The starting design is a 70-residue minibinder that lays two helices against a phosphopantetheine-binding protein from Hyphomicrobiales.

Target sequence: MTENPKDKAKLVDEIIEVIAAEGMIDRSKVTPDATIESLDLKSVDIVMILTALEEKFNVYIPMDGSLQEARDVKTLIDAIADHIVKEREKN

Starting binder sequence: SLLRKAMIASRKTFLKLLIAEYDAMNKAIEPDGRNAGERLQALDEAFMSGVREFDKTLRKIKAEVIRANQ

Here is the predicted structure of the unmutated complex.
Amino acid sequence: MTENPKDKAKLVDEIIEVIAAEGMIDRSKVTPDATIESLDLKSVDIVMILTALEEKFNVYIPMDGSLQEARDVKTLIDAIADHIVKEREKN
Amino acid sequence: SLLRKAMIASRKTFLKLLIAEYDAMNKAIEPDGRNAGERLQALDEAFMSGVREFDKTLRKIKAEVIRANQ
């Protein structure tokens, strides 16, 4: 409960941009209802997306847990955004 | 903090090598071959298993270094 809704919406938007860029997907197809499967994202793509997010936000993102198990885009984005918010608050 | 940055850099290096190997193997799979779908799924699962194990090792090393410095 430490994030302003406007700030989270901006963060989500930035995460969507990275997903589209790294996955080589039209941004308009990266919607909350999309699935990892419908976007043809493989595990390699997910790892590359997470790596790009680590670089962009200068945070550590665990890659041995639930982030790789997300089956839809909304779950993935929400988990990433929550993790980034948590890491920012440590500073 | 130096330890954390070093471990992130180490994972980044590992991932670059693993992704390059994945790409080479993926290109070697004939897309219209008899077992292409099964081989691609197996490759994907092997890739993710390697990532998971490396990340667990990094966290184990971090925990041991922290203990040694107490």

Binder Leu15, Ile19 and Tyr22 on helix 1, with Phe47, Met48 and Val51 on helix 2, cover a largely hydrophobic patch around target Val44, Val47, Met48 and Met63. Beside it, binder Arg11 and Lys12 form salt bridges with target Glu54 and Glu55, while binder Asp55 and Arg59 meet the target loop running from Tyr60 to Asp64. All structures and outcomes here are computed, and none is measured.

On helix 1, p.Arg4Glu is likely neutral for binding relative to the starting design. Binder Arg4 only grazes target Tyr60 and Glu87. The glutamate rests against Tyr60, as binder Arg59 now does too, but it brings a negative charge near target Glu87. Packing and repulsion may cancel, and the starting design remains the current lead.

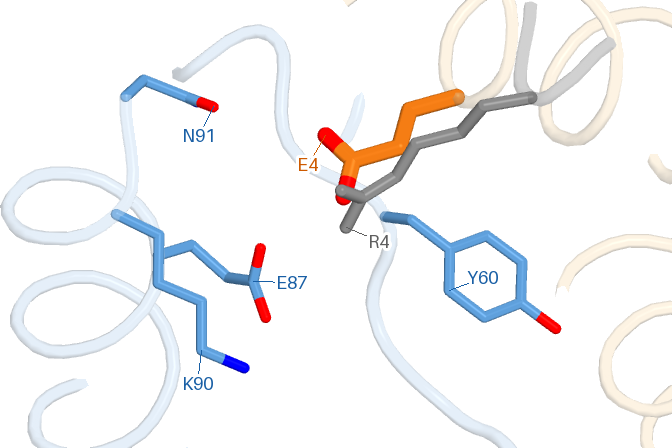
Binder p.Arg4Glu near target Tyr60 and Glu87, with the old side chain gray, the new one orange and target residues blue. The close-ups each come from a single predicted structure, whose polar contacts are dashed; the discussion ignores those that don't recur across predictions.

Given p.Phe47Glu/p.Arg52Leu on helix 2, the variant is expected to fall far short of the current lead in binding. In the lead, binder Phe47 covers target Ser43, Val44 and Val47, and binder Arg52 lies against target Asp64. The variant cannot be placed reliably on the target. A carboxylate facing two valines is a plausible cause, although the two mutations are not separated.

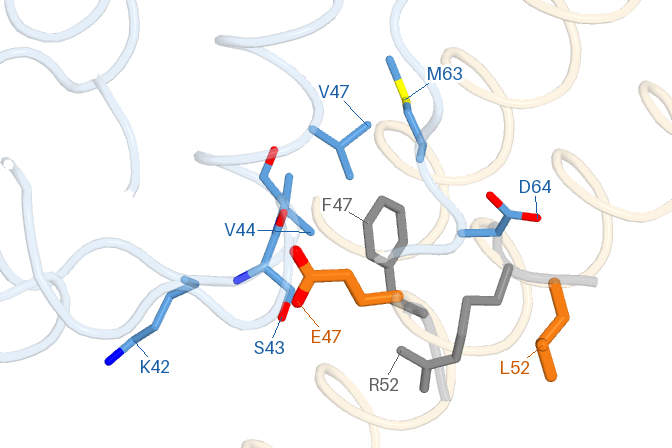
Binder p.Phe47Glu/p.Arg52Leu overlaid on the earlier pose, with target Ser43, Val44, Val47 and Asp64.

With p.Asp55Phe on helix 2, predicted binding goes down sharply. Binder Asp55 hydrogen-bonds to target Tyr60 and the backbone of Met63, despite lying near the like charge of Asp64. Phenylalanine can make neither bond and needs more room, which may be why no dependable binding mode emerges.

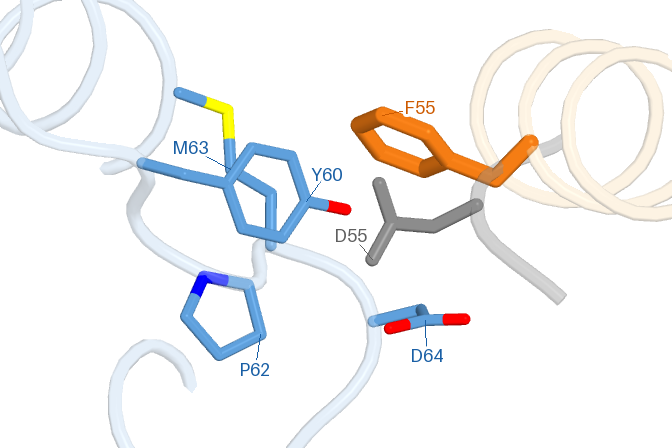
Binder p.Asp55Phe beside target Tyr60, Pro62, Met63 and Asp64.

On helix 1, p.Arg11Lys appears beneficial to modelled binding. Lysine keeps arginine's salt bridge to target Glu54, its hydrogen bond to the Ile61 backbone and its packing against Tyr60 and Met63, and it adds a hydrogen bond to Tyr60. Nearby, binder Ile8 gains target Glu54 and Asn58, while helix 2 gives up some contact with target Ser43 and Asp64. The shorter cation may let helix 1 settle more snugly. This variant becomes the current lead.

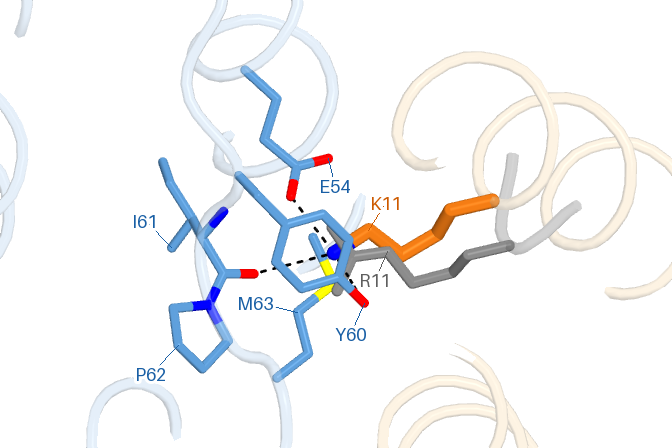
Binder p.Arg11Lys among target Glu54, Tyr60, Ile61 and Met63.

Given p.Arg4Val/p.Leu58Met, improved binding is expected. In the current lead, binder Arg4 touches target Val59 and hydrogen-bonds to Asn91 and the Asn58 backbone; valine keeps only the nonpolar contact with Val59. On helix 2, Met58 lies against target Tyr60 as leucine does. Binder Arg52 gains a hydrogen bond to target Gln68 and binder Phe47 regains target Ser43, though some packing against target Met63 and Gln68 is lost. Neither mutation can be credited alone, and both carry forward.

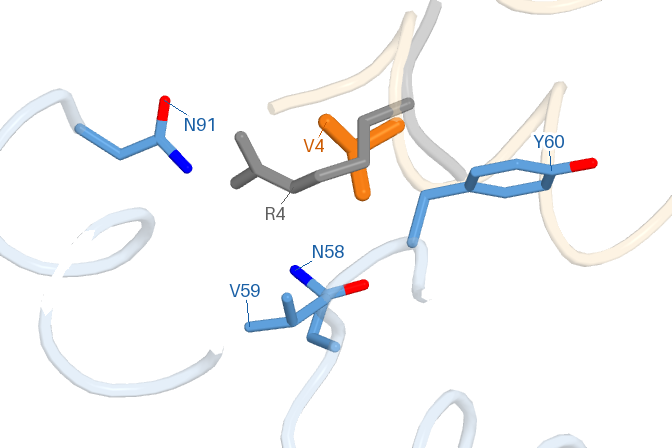
Binder p.Arg4Val near target Asn58, Val59, Tyr60 and Asn91.

Relative to this new lead, p.Arg59Leu on helix 2 is likely beneficial for binding. It trades a salt bridge with target Asp64 for packing against target Pro62, and binder Met48 recovers its contact with target Gln68. Exposed salt bridges often contribute little because water competes for both charges, so covering the nonpolar proline ring may be worth more. Leu59 joins the current lead.

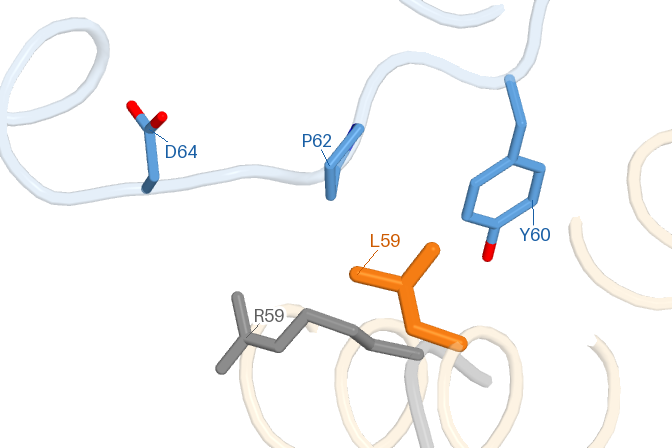
Binder p.Arg59Leu beside target Tyr60, Pro62 and Asp64.

Given p.Tyr22Asn on helix 1, the variant is expected to roughly equal the current lead in binding. The tyrosine leans on target Val44, which the smaller asparagine hardly reaches. That contact seems dispensable, perhaps because binder Ile19 and Phe47 also cover this valine. The lead keeps Tyr22.

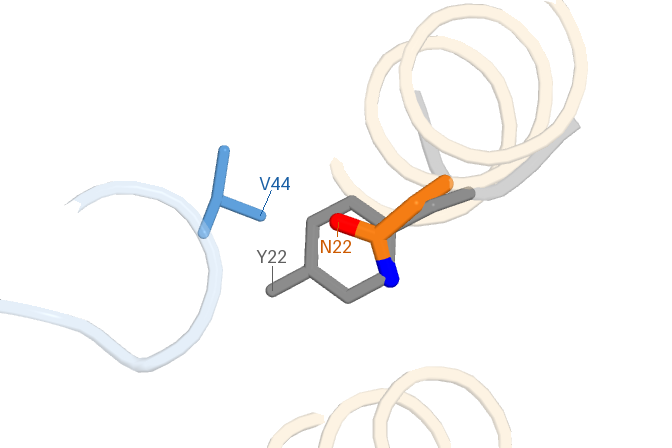
Binder p.Tyr22Asn next to target Val44.

With p.Lys11Ile, predicted binding drops steeply. Binder Lys11 pairs with target Glu54, packs against Tyr60 and donates a hydrogen bond to the Ile61 backbone. Isoleucine's side chain has neither a charge nor a donor, which probably explains why the variant finds no well-defined position on the target.

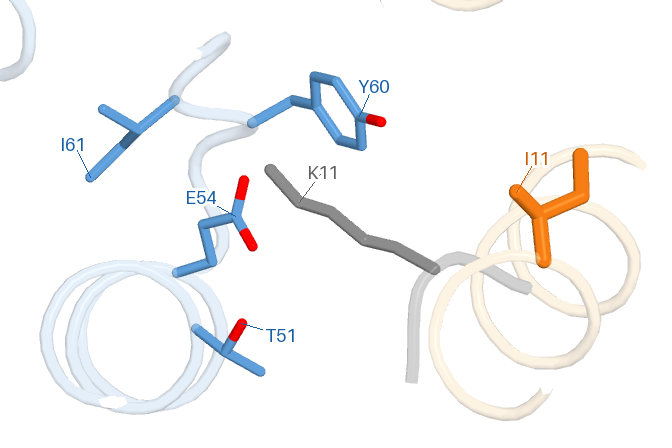
Binder p.Lys11Ile overlaid on the earlier pose, with target Glu54, Tyr60 and Ile61.

The pair p.Ile8His/p.Asp44Glu appears detrimental to modelled binding. On helix 1, Ile8 touches target Glu54 and Asn58, whereas histidine leaves Asn58 and lies along target Thr51, Glu54 and Glu55. On helix 2, Glu44 preserves the aspartate's hydrogen bond to target Ser43. The cost could come from the more polar ring, the longer and more flexible acid, or both. Neither mutation is kept.

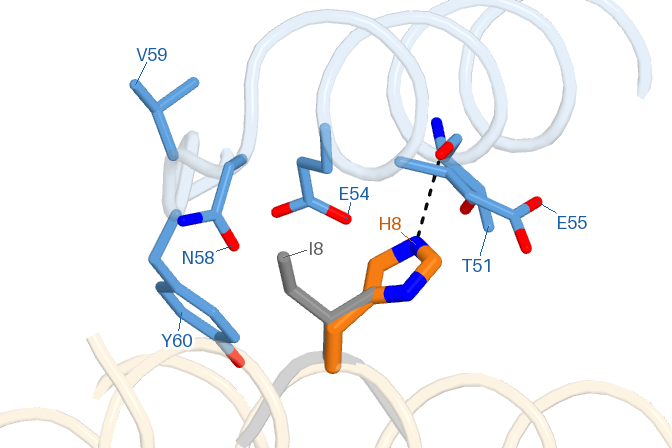
Binder p.Ile8His near target Thr51, Glu54, Glu55 and Asn58.

Given p.Phe54Met/p.Asp55Val on helix 2, greatly diminished binding is expected. Binder Phe54 only brushes target Tyr60, but binder Asp55 hydrogen-bonds to that tyrosine and to the target Met63 backbone. The variant's placement is uncertain. Losing those bonds is the likelier cause, in line with p.Asp55Phe, though a contribution from Met54 cannot be excluded.

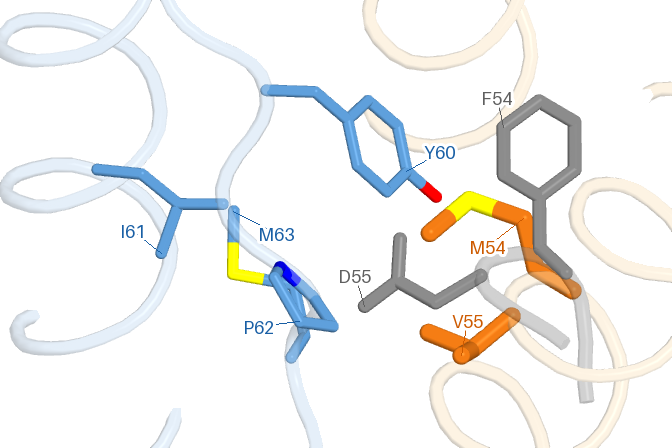
Binder p.Phe54Met/p.Asp55Val beside target Tyr60, Ile61, Pro62 and Met63.

Compared with the current lead, p.Met7Val/p.Phe47Tyr is likely very detrimental to binding. Val7 on helix 1 keeps methionine's contact with target Tyr60. Binder Tyr47 still covers target Val44 and Val47 but loses Ser43. Binder Met48 and Arg52 both let go of target Gln68, and Arg52 also leaves target Met63. The added hydroxyl may suit the nonpolar patch poorly and shift helix 2, but its effect is not isolated.

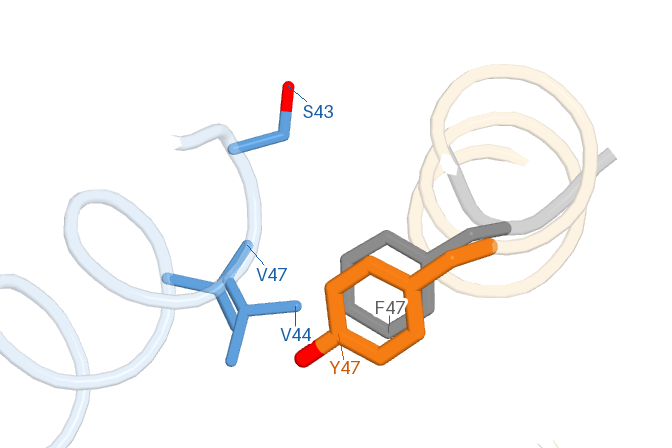
Binder p.Phe47Tyr against target Ser43, Val44 and Val47.

Given p.Lys11Met, the variant is expected to bind far less well than the current lead. Methionine approximates lysine's shape but cannot replace the salt bridge to target Glu54 or the hydrogen bond to the Ile61 backbone, and no reliable complex results. Together with the isoleucine variant, this suggests that the position depends on its charged tip.

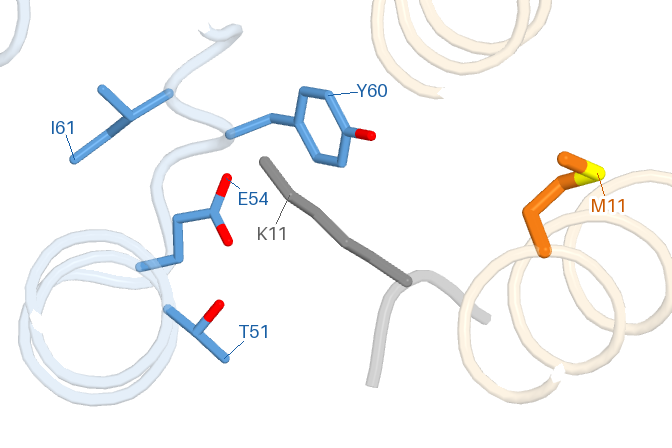
Binder p.Lys11Met overlaid on the earlier pose, with target Glu54, Tyr60 and Ile61.

With p.Val4Leu, predicted binding stays about where it is. Binder Val4 sits against target Asn58 and Val59, while leucine reaches Tyr60 instead, and binder Lys5 loses target Asn58. One peripheral contact seems to substitute for another. The lead retains Val4.

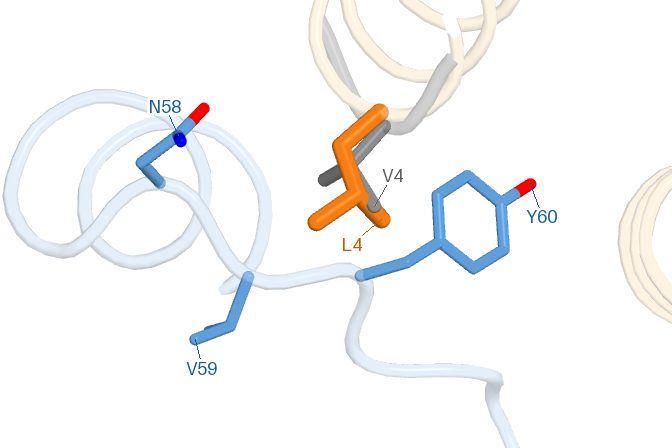
Binder p.Val4Leu near target Asn58, Val59 and Tyr60.

The combination p.Phe47Ile/p.Asp55Val appears severely detrimental to computed binding. It removes both the aromatic ring over target Ser43, Val44 and Val47 and the carboxylate that bonds to target Tyr60 and Met63. Both replacements are also β-branched, a shape that helices tend to disfavor. The variant has no trustworthy pose, and either mutation could be responsible.

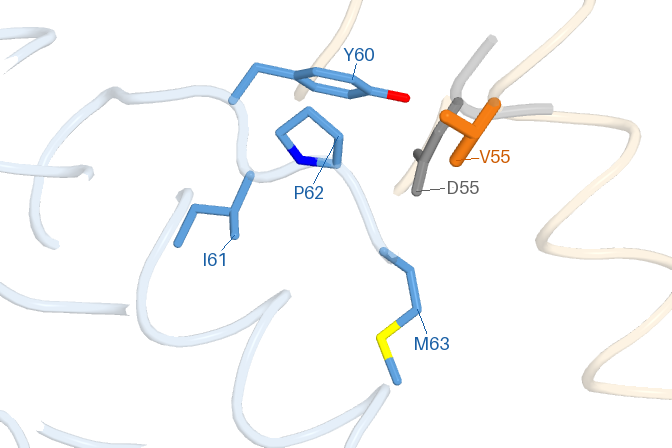
Binder p.Asp55Val beside target Tyr60, Pro62 and Met63.

Given p.Ala9Pro, diminished binding is expected. Neither residue makes a lasting contact with the target, so contacts do not explain the result. Proline lacks the backbone amide hydrogen that a helix uses, and it may distort helix 1 close to binder Ile8, Lys11 and Lys12. The lead keeps Ala9.

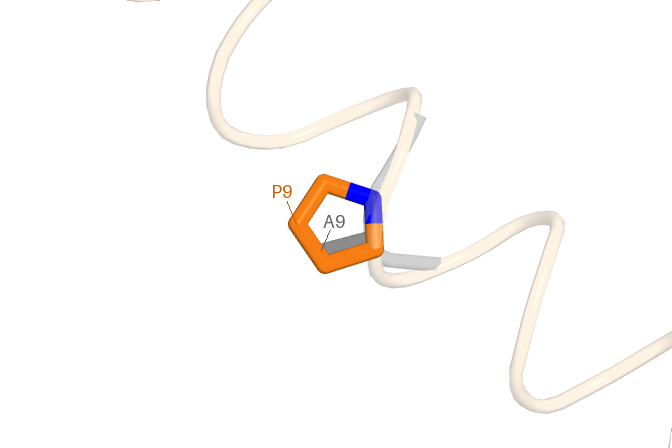
Binder p.Ala9Pro, with no target residue near enough to be drawn.

Relative to the current lead, p.Phe47Ile/p.Asp55Glu is likely highly detrimental to binding. Binder Ile47 reaches only target Val44, losing Ser43 and Val47. Binder Glu55 keeps the hydrogen bond to the target Met63 backbone but no longer engages Tyr60. Binder Asp44 gains contact with target Ser43, while binder Met48 and Arg52 lose target Gln68. Reduced hydrophobic cover and an overlong acid may both contribute.

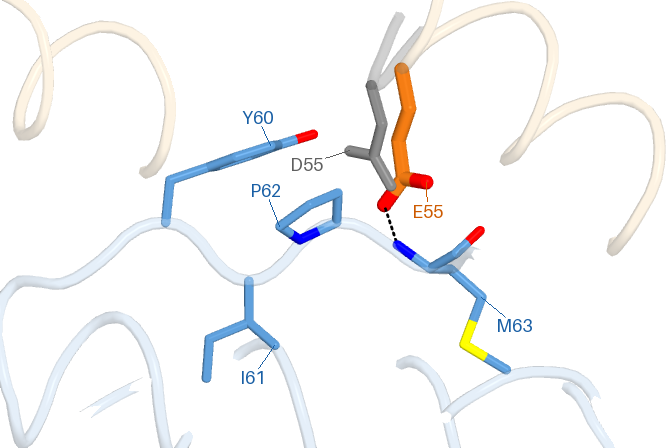
Binder p.Asp55Glu beside target Tyr60, Pro62 and Met63.

Given p.Phe47Trp, the variant is expected to fall far below the current lead in binding. Tryptophan meets target Ser43, Val44 and Val47 just as phenylalanine does, so the contacts leave the loss unexplained. Since every variant replacing binder Phe47 fares much worse, the site may need the particular size and shape of a plain phenyl ring.

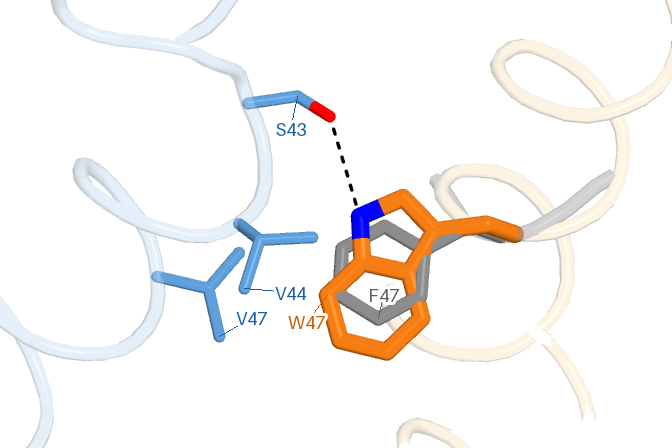
Binder p.Phe47Trp against target Ser43, Val44 and Val47.

On helix 2, p.Met58Val appears inconsequential for predicted binding. Both side chains rest against target Tyr60, which suggests that a smaller nonpolar residue is enough for this contact. Met58 stays in the current lead.

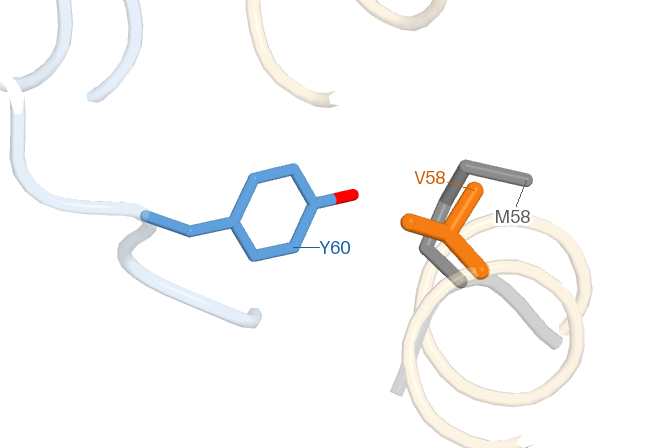
Binder p.Met58Val next to target Tyr60.

Given p.Val4Thr, essentially unaltered binding is expected. Threonine has nearly valine's shape and keeps its contacts with target Asn58 and Val59. The hydroxyl is presumably tolerated because water can reach this edge of the interface. The lead is unchanged.

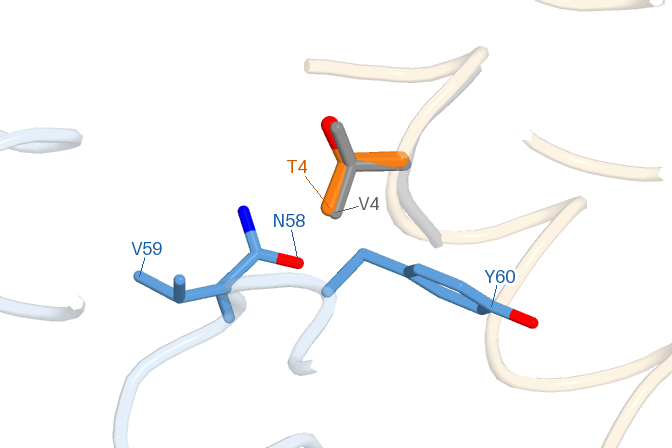
Binder p.Val4Thr near target Asn58, Val59 and Tyr60.

The best design overall carries p.Arg4Val/p.Arg11Lys/p.Leu58Met/p.Arg59Leu. It is predicted to bind far better than the starting design, and its interface is modelled with confidence.

Final binder sequence: SLLVKAMIASKKTFLKLLIAEYDAMNKAIEPDGRNAGERLQALDEAFMSGVREFDKTMLKIKAEVIRANQ

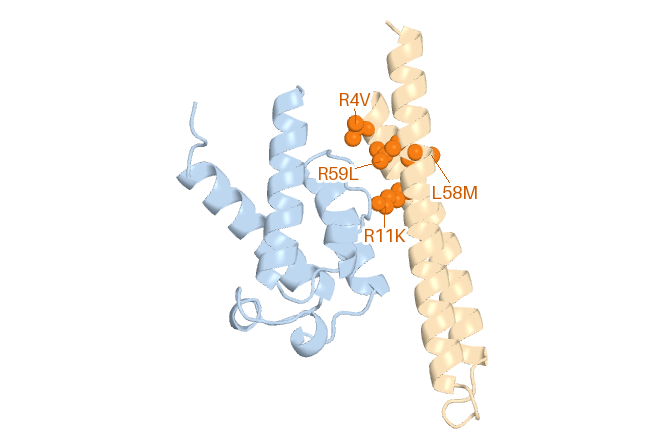
The final complex, with the target pale blue, the binder pale orange and side chains that differ from the start as orange spheres.

Against this target, the predictions favor an interface carried by binder positions 11, 47 and 55. Position 11 calls for a cation, preferably lysine, that links target Glu54 to the Ile61 backbone. Position 47 calls for phenylalanine over target Val44 and Val47, and position 55 for aspartate, which bonds to both target Tyr60 and the Met63 backbone. At binder position 59, leucine against target Pro62 is preferred to arginine paired with Asp64.

There is more freedom at binder position 4 (valine, leucine or threonine), position 22 (tyrosine or asparagine) and position 58 (methionine or valine). The predictions disfavor a nonpolar residue at binder position 11, the tested replacements of Phe47 and Asp55, His8 combined with Glu44, and proline at position 9 within helix 1.